Designing a minibinder against a VOC family protein

The binder covers a patch of strands, loops and a little helix on its target, a VOC family protein. This surface mixes acidic and basic side chains with nonpolar ones.

Target sequence: MKARRDGTRVDPRRPTMSAHRRTEATSMLSEAMLVTTVAVADLERAKPFFSEQLGLPILDETPFAIRFGAGKGTQVSVRRGQPNVGQTVAHFEVNDIDVVVRDLRSRGVTFEEYESPKTVDGIAQIGPARAAWFKDPDGNIFGLREGPVP

Starting binder, 90 residues: MSAKEELLRLLSKAEITPKEASRALELGYQVAKERGIPESDPRVAVILRALEVIRKFLKKNEGKPLPPRTRGDLAETYASLRQDIRRLAP

Predicted complex (target, then binder):
């Protein structure tokens, strides 16, 4: 009779949180596009660095912020504000870091040289990956990384 | 109300007038002066430049509806400025 008693609970289909799937979630942020926001002290100076030297297309521009396109539909939003001087604010996953470093140097980008991690000609080995760093005109640091991507 | 508090209040409004934007710029100078921070200090220079851009933009566009994306960028700029101003306090 216990099974029938449990069977008489055939109305577990009463709409619940699980029936709406809201509590699973949810992955509302996990499905949202993430846009990297970078603060620069001088937006007018930053614009040619991102558009011409880095080669990122301008998607939208106001006097307060410029959105640049990056790979796989990602974006960098560059806006007026206090730069994070000396901090790595984002990195690009690249397939061939030697080629990318050479290309960016030809466009006037200077790569950082560090003792830790040790760079050789602007490139460091970090576990299974290789990395390089450069600054925007206001001192925000961007990375390049070549290696396994999850 | 202190210059900092008044400036933060103006930058917390959904919309400000060109007159209010001019006042905000004046208050930005006053906040720096009261803290003994020169205008050439990078933190202050960034704040004052942003306030100046806002003032010029709002004056130029007085009486005109702003596109939704521009309104969003402006709101984000107000939020960034409020954060920067709070961080200036000793």
């Amino acid at each position: 009779m216990k099974a029938r008693r449990d069977g008489t609970r055939v109305d577990p289909r009463r709409p619940t949180m699980s029936a709406h799937r809201r509590t699973e979630a949810t992955s509302m942020l996990s499905e949202a596009m993430l846009v990297t926001t970078v603060a620069v002290a001088d937006l007018e100076r930053a614009k040619p660095f991102f558009s011409e030297q880095l080669g990122l297309p301008i998607l939208d521009e106001t006097p307060f912020a410029i959105r640049f396109g990056a790979g796989k539909g990602t974006q960098v939003s560059v806006r007026r504000g206090q730069p994070n001087v000396g901090q790595t604010v984002a990195h690009f996953e690249v397939n061939d870091i030697d080629v990318v470093v050479r290309d960016l140097r030809s466009r006037g980008v200077t790569f950082e040289e560090y003792e830790s991690p040790k760079t050789v000609d602007g490139i460091a080995q970090i576990g299974p990956a290789r990395a390089a760093w450069f600054k925007d005109p206001d001192g925000n640091i961007f990375g390049l990384r070549e290696g396994p991507v999850p | 109300m202190s210059a900092k508090e008044e400036l933060l209040r103006l930058l917390s409004k959904a919309e400000i007038t060109p007159k209010e934007a001019s006042r905000a710029l004046e208050l930005g100078y006053q906040v720096a002066k009261e803290r003994g921070i020169p205008e050439s200090d990078p933190r202050v220079a960034v704040i004052l430049r942003a306030l100046e851009v806002i003032r010029k933009f709002l004056k130029k566009n007085e009486g005109k509806p702003l596109p939704p994306r521009t309104r969003g960028d402006l709101a984000e700029t107000y939020a960034s400025l409020r954060q920067d101003i709070r961080r200036l306090a000793p």

The structures here are computed, and every verdict on binding rests on a prediction about the interface, with nothing measured.

At the start, the binder's helix 3 lays Val53 and Phe57 against the target's Phe64, while its Arg49 pairs with the target's Glu44. From helix 4, Leu74 also meets Phe64, and Arg69 and Glu76 form salt bridges with the target's Asp60 and Arg79. Each step makes one or more mutations in the parent, the best design so far, and is judged against it. Mutations always refer to the binder.

1. L74A is predicted to be very harmful. In the parent, Leu74 rests against the ring of the target's Phe64. Alanine cuts that side chain to a methyl group, and the model can no longer place the binder with confidence. Lost nonpolar contact is a possible cause in this particular sequence. The starting design remains the parent.

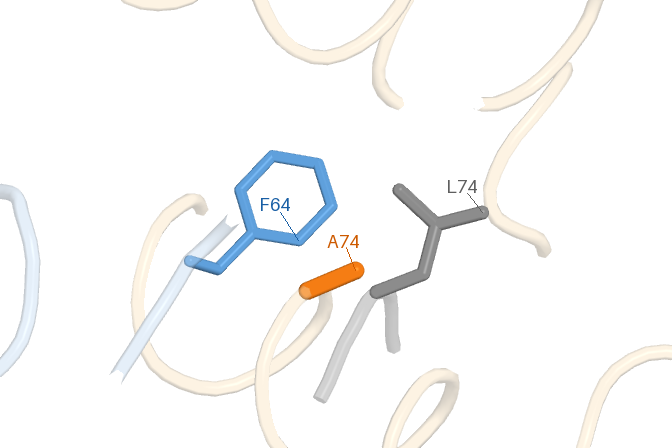
L74A beside the target's Phe64, with the old side chain in gray, the new one in orange and the target in blue. In every panel, a dashed line is a polar contact in that particular model; a bond that most other predictions lack is treated as absent in the text.

2. R43Q+L74V+D84I ranks far worse than the parent. Binder Arg43 has a backbone hydrogen bond with the target's Gln82, Asp84 leans on that same glutamine, and Leu74 meets Phe64. The mutations remove two charges and shorten the leucine. No reliable complex emerges, so the blame cannot be divided, and all three are dropped.

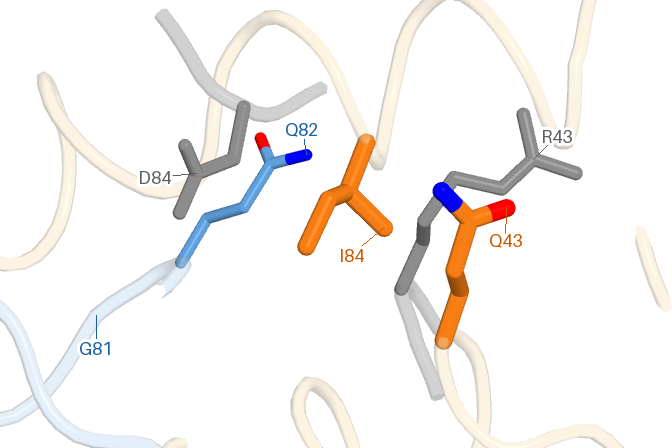
D84I and R43Q, with the target's Gly81 and Gln82.

3. With V53A+E76I+D84E, computed binding goes down. Ala53 keeps valine's contact with the target's Arg80 but misses Phe64. Ile76 still lies against target Arg79, though without a charge it cannot keep the salt bridge, which binder Asp73 takes up. Glu84 stays against target Gln82. Elsewhere, binder Arg49 loses its pairing with Glu44 and Asp73 leaves Phe64. These losses may outweigh the gain, but no single mutation is isolated. The parent stays.

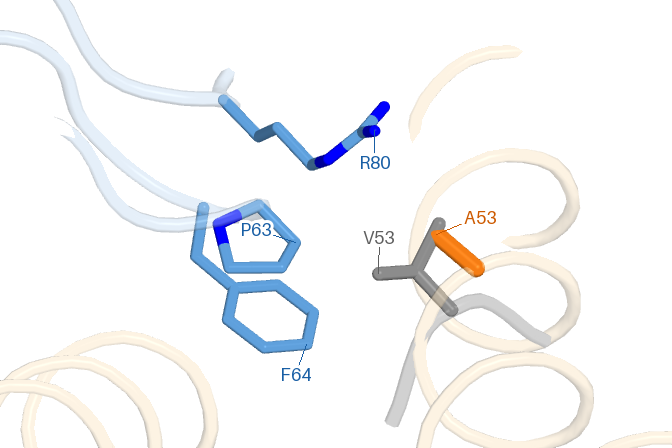
V53A, with the target's Pro63, Phe64 and Arg80.

4. I54F is predicted to bind much more weakly. Ile54, in helix 3, only grazes the target's Phe64. A ring could in principle add aromatic contact, yet the variant has no dependable docked position. The larger, rigid side chain may crowd the interface or the binder's own helices, and it is not kept.

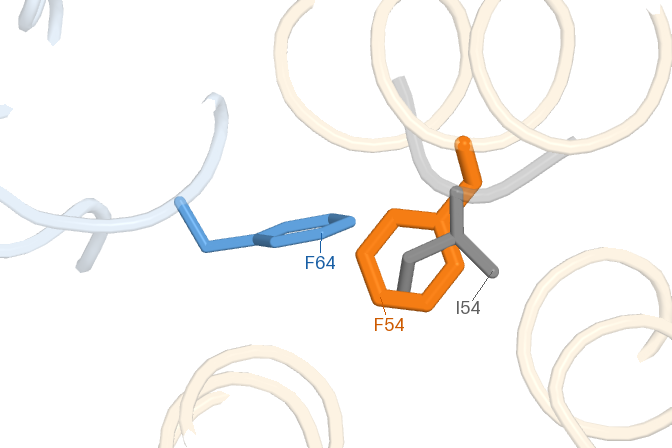
I54F next to the target's Phe64.

5. V53W+I54V+D73E scores far below the parent. Binder Val53 touches the target's Phe64 and Arg80, and Ile54 brushes Phe64. Asp73 hydrogen-bonds to target Thr62 and has a backbone hydrogen bond with Arg79. The variant's placement is uncertain. A bulky tryptophan or a longer acid could each upset this close fit, but they arrive together with the trimmed residue 54, and the set is discarded.

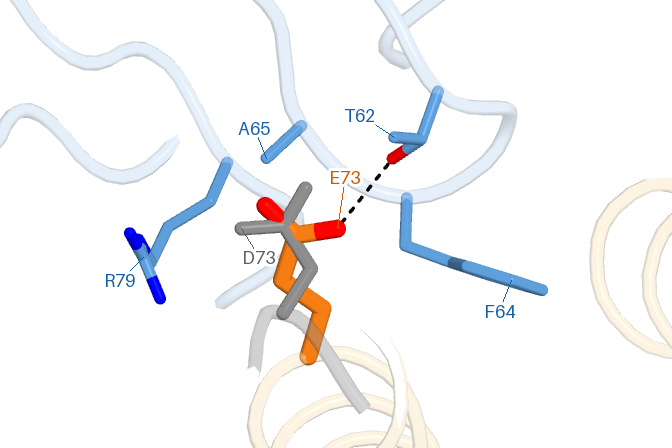
D73E among the target's Thr62, Phe64, Ala65 and Arg79.

6. R9D is predicted to be harmless, ranking about level with the parent. Position 9 lies in helix 1, and neither arginine nor aspartate makes lasting contact with the target. That probably explains why even a charge reversal matters so little. With nothing gained, Arg9 stays.

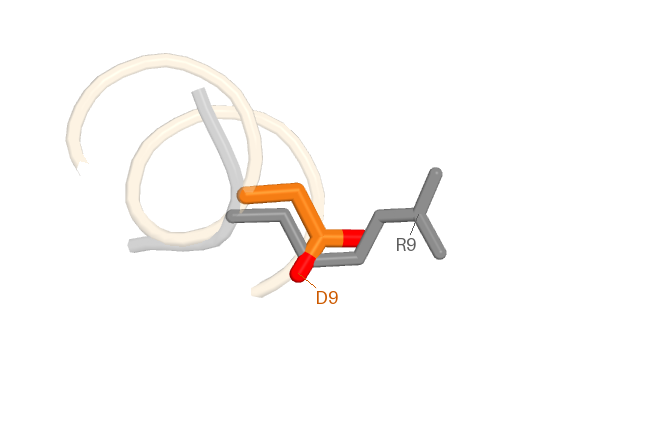
R9D, with no target residue near enough to be drawn.

7. L74I+E76M+D84E ranks worse. Ile74 still meets the target's Phe64, but neutral Met76 only skims Arg79, giving up glutamate's salt bridge. Glu84 reaches target Arg80, and binder Arg49 gains a pairing with Asp42. Meanwhile, binder Arg43 and Val46 lose their hold on the target's Gly81 and Gln82 loop. New salt bridges evidently do not guarantee a better prediction, and the parent is unchanged.

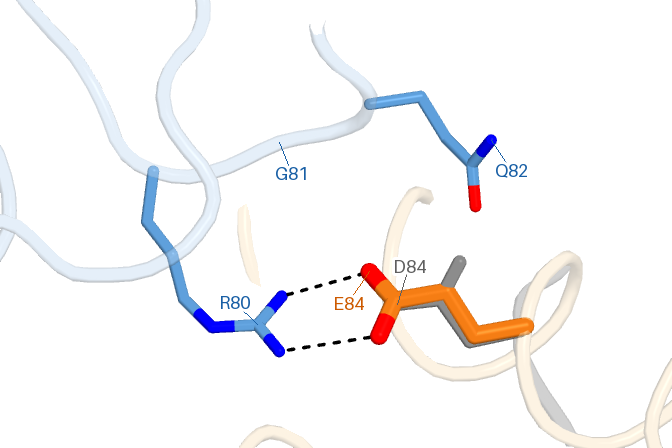
D84E with the target's Arg80, Gly81 and Gln82, the old binder laid onto the new pose.

8. L74A+A75R+R87E is predicted to bind more tightly. The binder shifts on the target, and Ala74 touches Phe64 despite its small size. Binder Thr70 now joins it there, Phe57 extends to target Thr62, and Val46 moves from Ala41 and Gly81 to Asp42. Binder Arg43 gives up its hydrogen bond with Gln82. Since L74A alone fails in step 1, one or both of its companions must matter, yet neither Arg75 nor Glu87 steadily touches the target. They may act through the binder's shape or charge distribution, but the contacts do not show how. All three mutations enter the new parent.

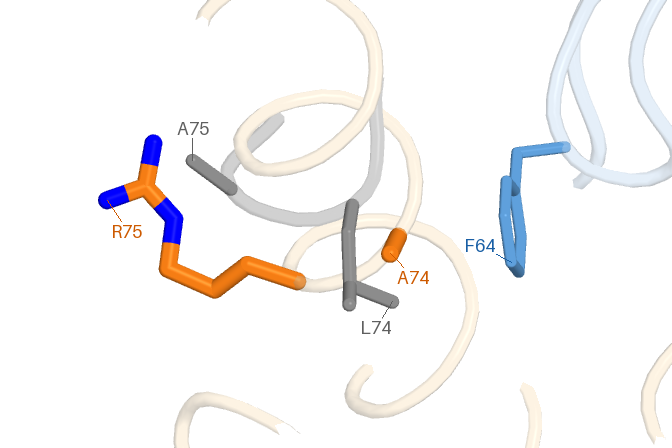
L74A and A75R, with the target's Phe64.

9. Computed binding goes down sharply with R69Q+A74L+S80W. In the shifted pose, binder Arg69 pairs with target Asp60, Ala74 sits against Phe64, and the binder's Ser80 hydrogen-bonds to the target's Arg80. The mutations remove that positive charge and add bulk at both small positions, leaving no trustworthy pose. Leucine suited the starting arrangement and may not suit this one, though it is not tested alone. None is retained.

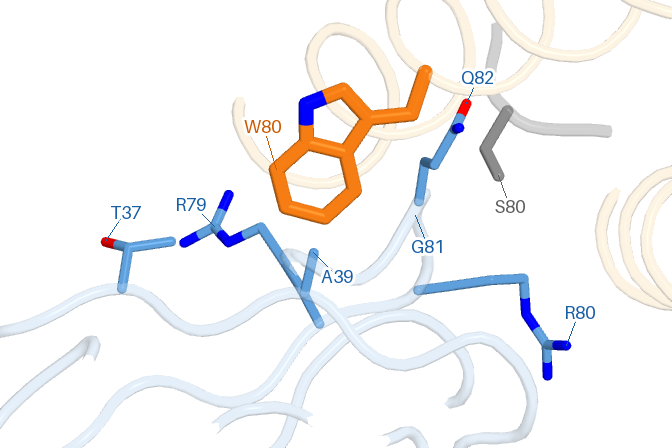
S80W near the target's Arg79, Arg80, Gly81 and Gln82.

10. V53I+F57L+A74S is predicted to be very harmful. Binder Val53 now rests on the target's Pro63, Phe57 spans Thr62, Pro63 and Phe64, and Ala74 meets Phe64. The variant enlarges the first, removes the ring of the second and makes the third polar. Any of these could disturb a largely nonpolar fit, and the model finds no convincing arrangement. The parent stands.

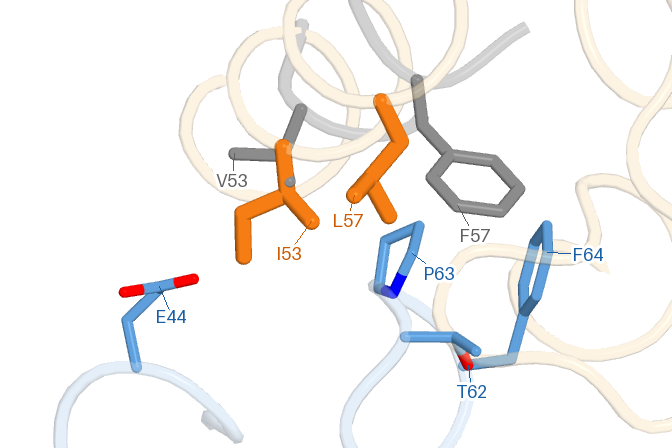
V53I and F57L with the target's Glu44, Thr62, Pro63 and Phe64, the variant laid onto the parent's pose.

11. I47Q+D73F+D84W ranks far worse. Binder Ile47 is only at the fringe of target Arg80, but Asp84 forms a salt bridge with it, and Asp73 lies against Phe64 and Ala65. Large rings in place of both aspartates remove negative charge beside a basic part of the target and may not fit. With no credible complex to inspect, that remains an inference, and the mutations are set aside.

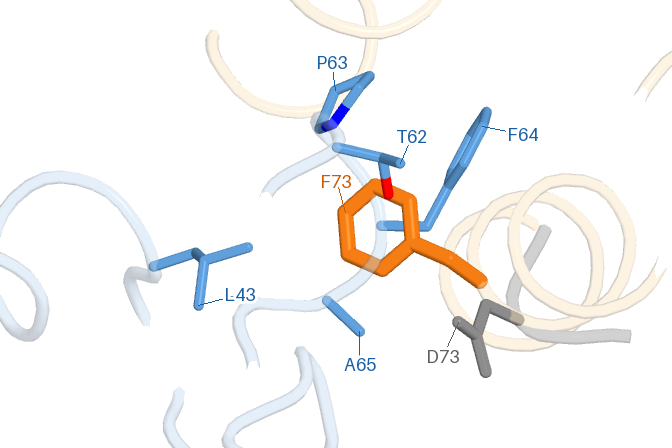
D73F with the target's Thr62, Pro63, Phe64 and Ala65, the variant laid onto the parent's pose.

12. F57E scores far below the parent. Where the phenylalanine covers the target's Thr62, Pro63 and Phe64, glutamate reaches only Pro63. A new contact between binder Thr77 and target Arg80 does not compensate. This lone mutation gives good evidence that a broad nonpolar face suits position 57, since a carboxylate is costly to bury against uncharged neighbours. Phe57 is kept.

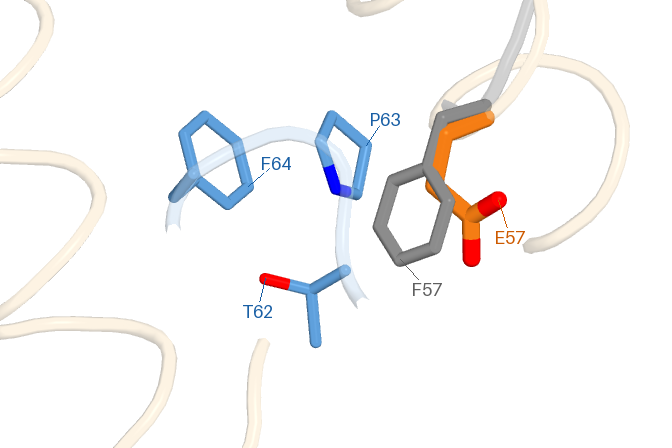
F57E against the target's Thr62, Pro63 and Phe64.

13. R69Y is predicted to bind more weakly. Binder Arg69 forms a salt bridge with the target's Asp60 and lies along Arg67, despite their like charges. Tyrosine removes that repulsion, but it hardly reaches Asp60 and loses the contact with Arg67. The arginine's interactions appear to be worth more than the repulsion costs, and it stays.

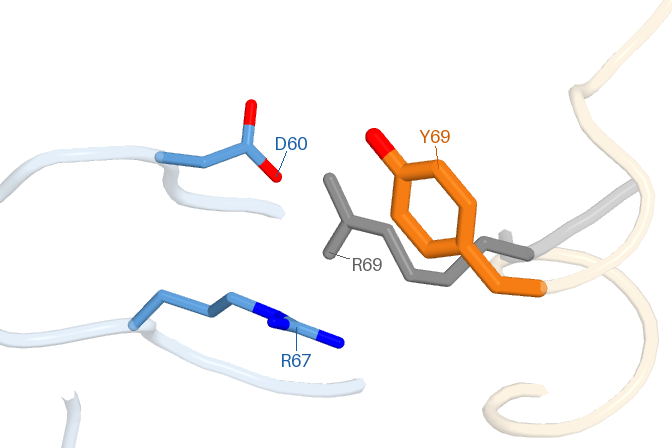
R69Y, with the target's Asp60 and Arg67.

14. A50W sends computed binding far down. Binder Ala50 makes only glancing contact with the target's Arg80, whereas tryptophan presses against it. However, binder Val46 loses target Asp42, Ile54 loses Phe64, and Phe57 loses Thr62. The large ring seems to act as a wedge, gaining a local contact while loosening helix 3 on either side. It is rejected.

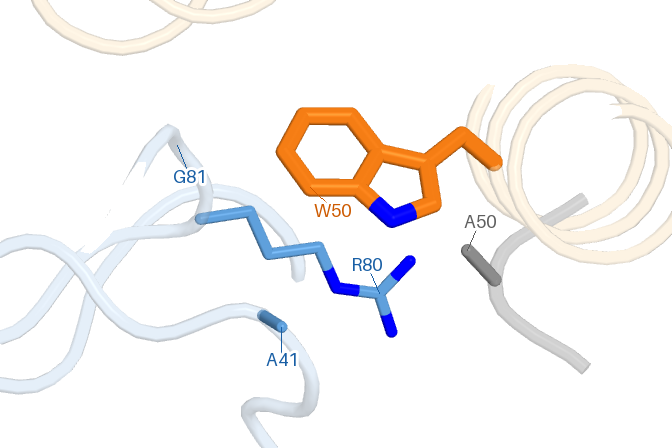
A50W near the target's Ala41, Arg80 and Gly81.

15. I54T+F57L+D84F ranks far below the parent. Binder Ile54 and Phe57 both lie against the target's Phe64, and Asp84 pairs with Arg80. The mutations thin the nonpolar cover and remove that acid, and the binder's position becomes unclear. The result agrees with the value of Phe57 suggested by step 12, without isolating it. The parent carries on.

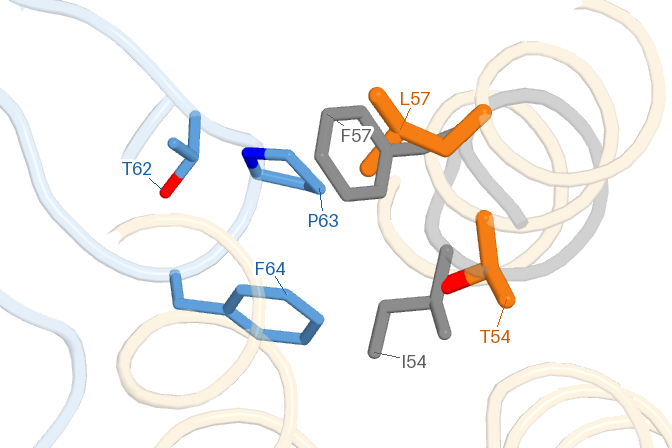
F57L and I54T with the target's Thr62, Pro63 and Phe64, the variant laid onto the parent's pose.

16. L81Y is predicted to be very harmful. Binder Leu81 lies against the target's Arg80, whose long side chain offers nonpolar surface as well as charge. Tyrosine can pair well with arginine, but here the model settles on no reliable complex. Its rigid ring and hydroxyl may need more room than is available, so leucine remains.

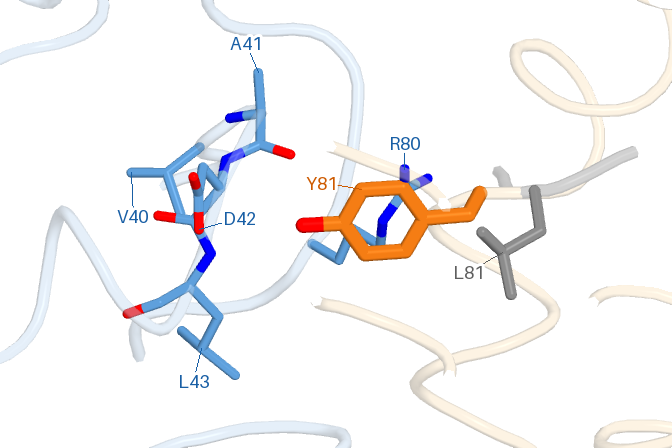
L81Y with the target's Ala41, Asp42, Leu43 and Arg80.

17. V53A ranks better than the parent. Valine rests against the target's Pro63, while alanine scarcely touches it, so added contact at this position is not the explanation. Alanine favors helices and may let helix 3 seat more comfortably. The same mutation belongs to the losing set in step 3, but with other companions and before the pose shifted. Here it is isolated, and it joins the parent.

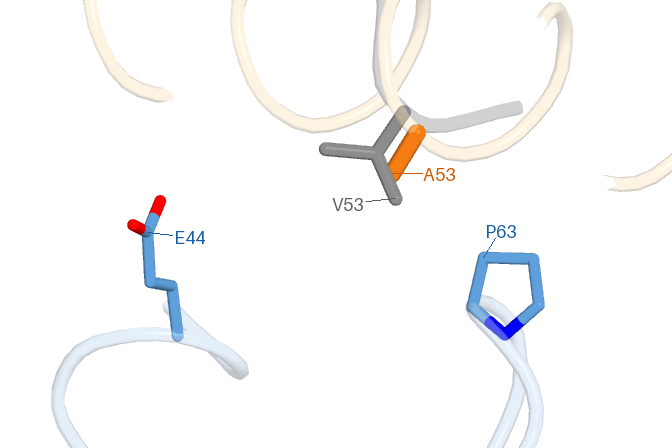
V53A, with the target's Glu44 and Pro63.

18. With T77M+S80R+L81F, computed binding goes down. Met77 touches the target's Phe64 and Arg80 but cannot make threonine's hydrogen bond to the Phe64 backbone. Arginine at binder position 80 reaches target Gly81 and hydrogen-bonds to Gln82, yet replaces serine's hydrogen bond to the target's Arg80 with a like charge nearby. Phe81 keeps leucine's contact with that arginine. The poorer polar match is a plausible cause, though the effects cannot be separated. The set is not adopted.

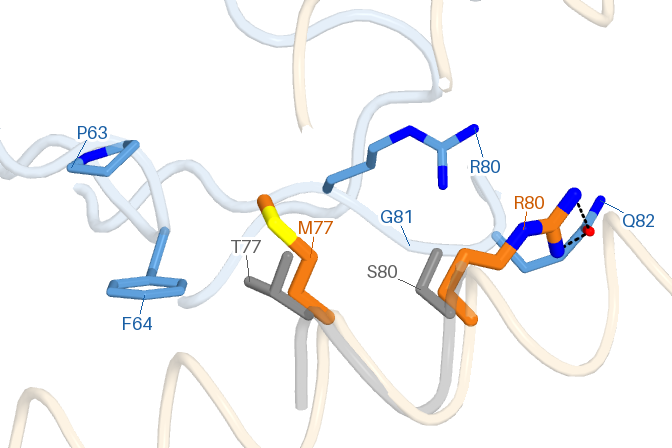
S80R and T77M, with the target's Pro63, Phe64, Arg80, Gly81 and Gln82.

The best design is the one from step 17, carrying V53A+L74A+A75R+R87E. It ranks far better than the start, and its interface is predicted with confidence.

Final binder: MSAKEELLRLLSKAEITPKEASRALELGYQVAKERGIPESDPRVAVILRALEAIRKFLKKNEGKPLPPRTRGDARETYASLRQDIRELAP

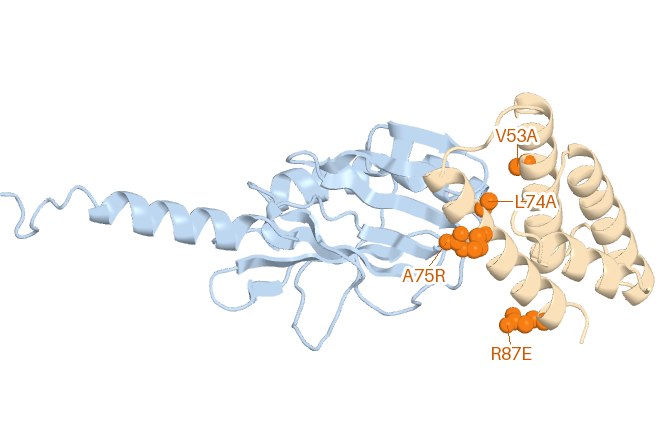
The final complex, with the target in pale blue, the binder in pale orange and side chains that differ from the start as orange spheres.

The predictions favor a binder that closely surrounds the target's Pro63 and Phe64. Helix 3 supplies an aromatic ring at Phe57 and an aliphatic side chain at Ile54. Helix 4 completes the cover of Phe64 with Thr70, Asp73, Ala74, Tyr78 and Thr77, whose hydroxyl bonds to the target's backbone. Small residues suit binder positions 50 and 53, while alanine at 74 is favored only in the company of A75R+R87E.

Around this centre, the models favor complementary charges. Binder Arg49 pairs with the target's Asp42 and Glu44, Arg69 with Asp60, and Asp73 with Arg79. The target's Arg80 receives an acid from Asp84, a hydroxyl from Ser80 and nonpolar contact from Leu81. Of these charged binder residues, only Arg69 is tested alone.

The predictions argue against large rings at binder positions 50, 54 and 81, an acid at 57, and giving up the positive charge at 69. Less directly, they caution against a positive charge facing the target's Arg80. They favor a snug fit with matched polar partners over extra bulk added to reach another contact.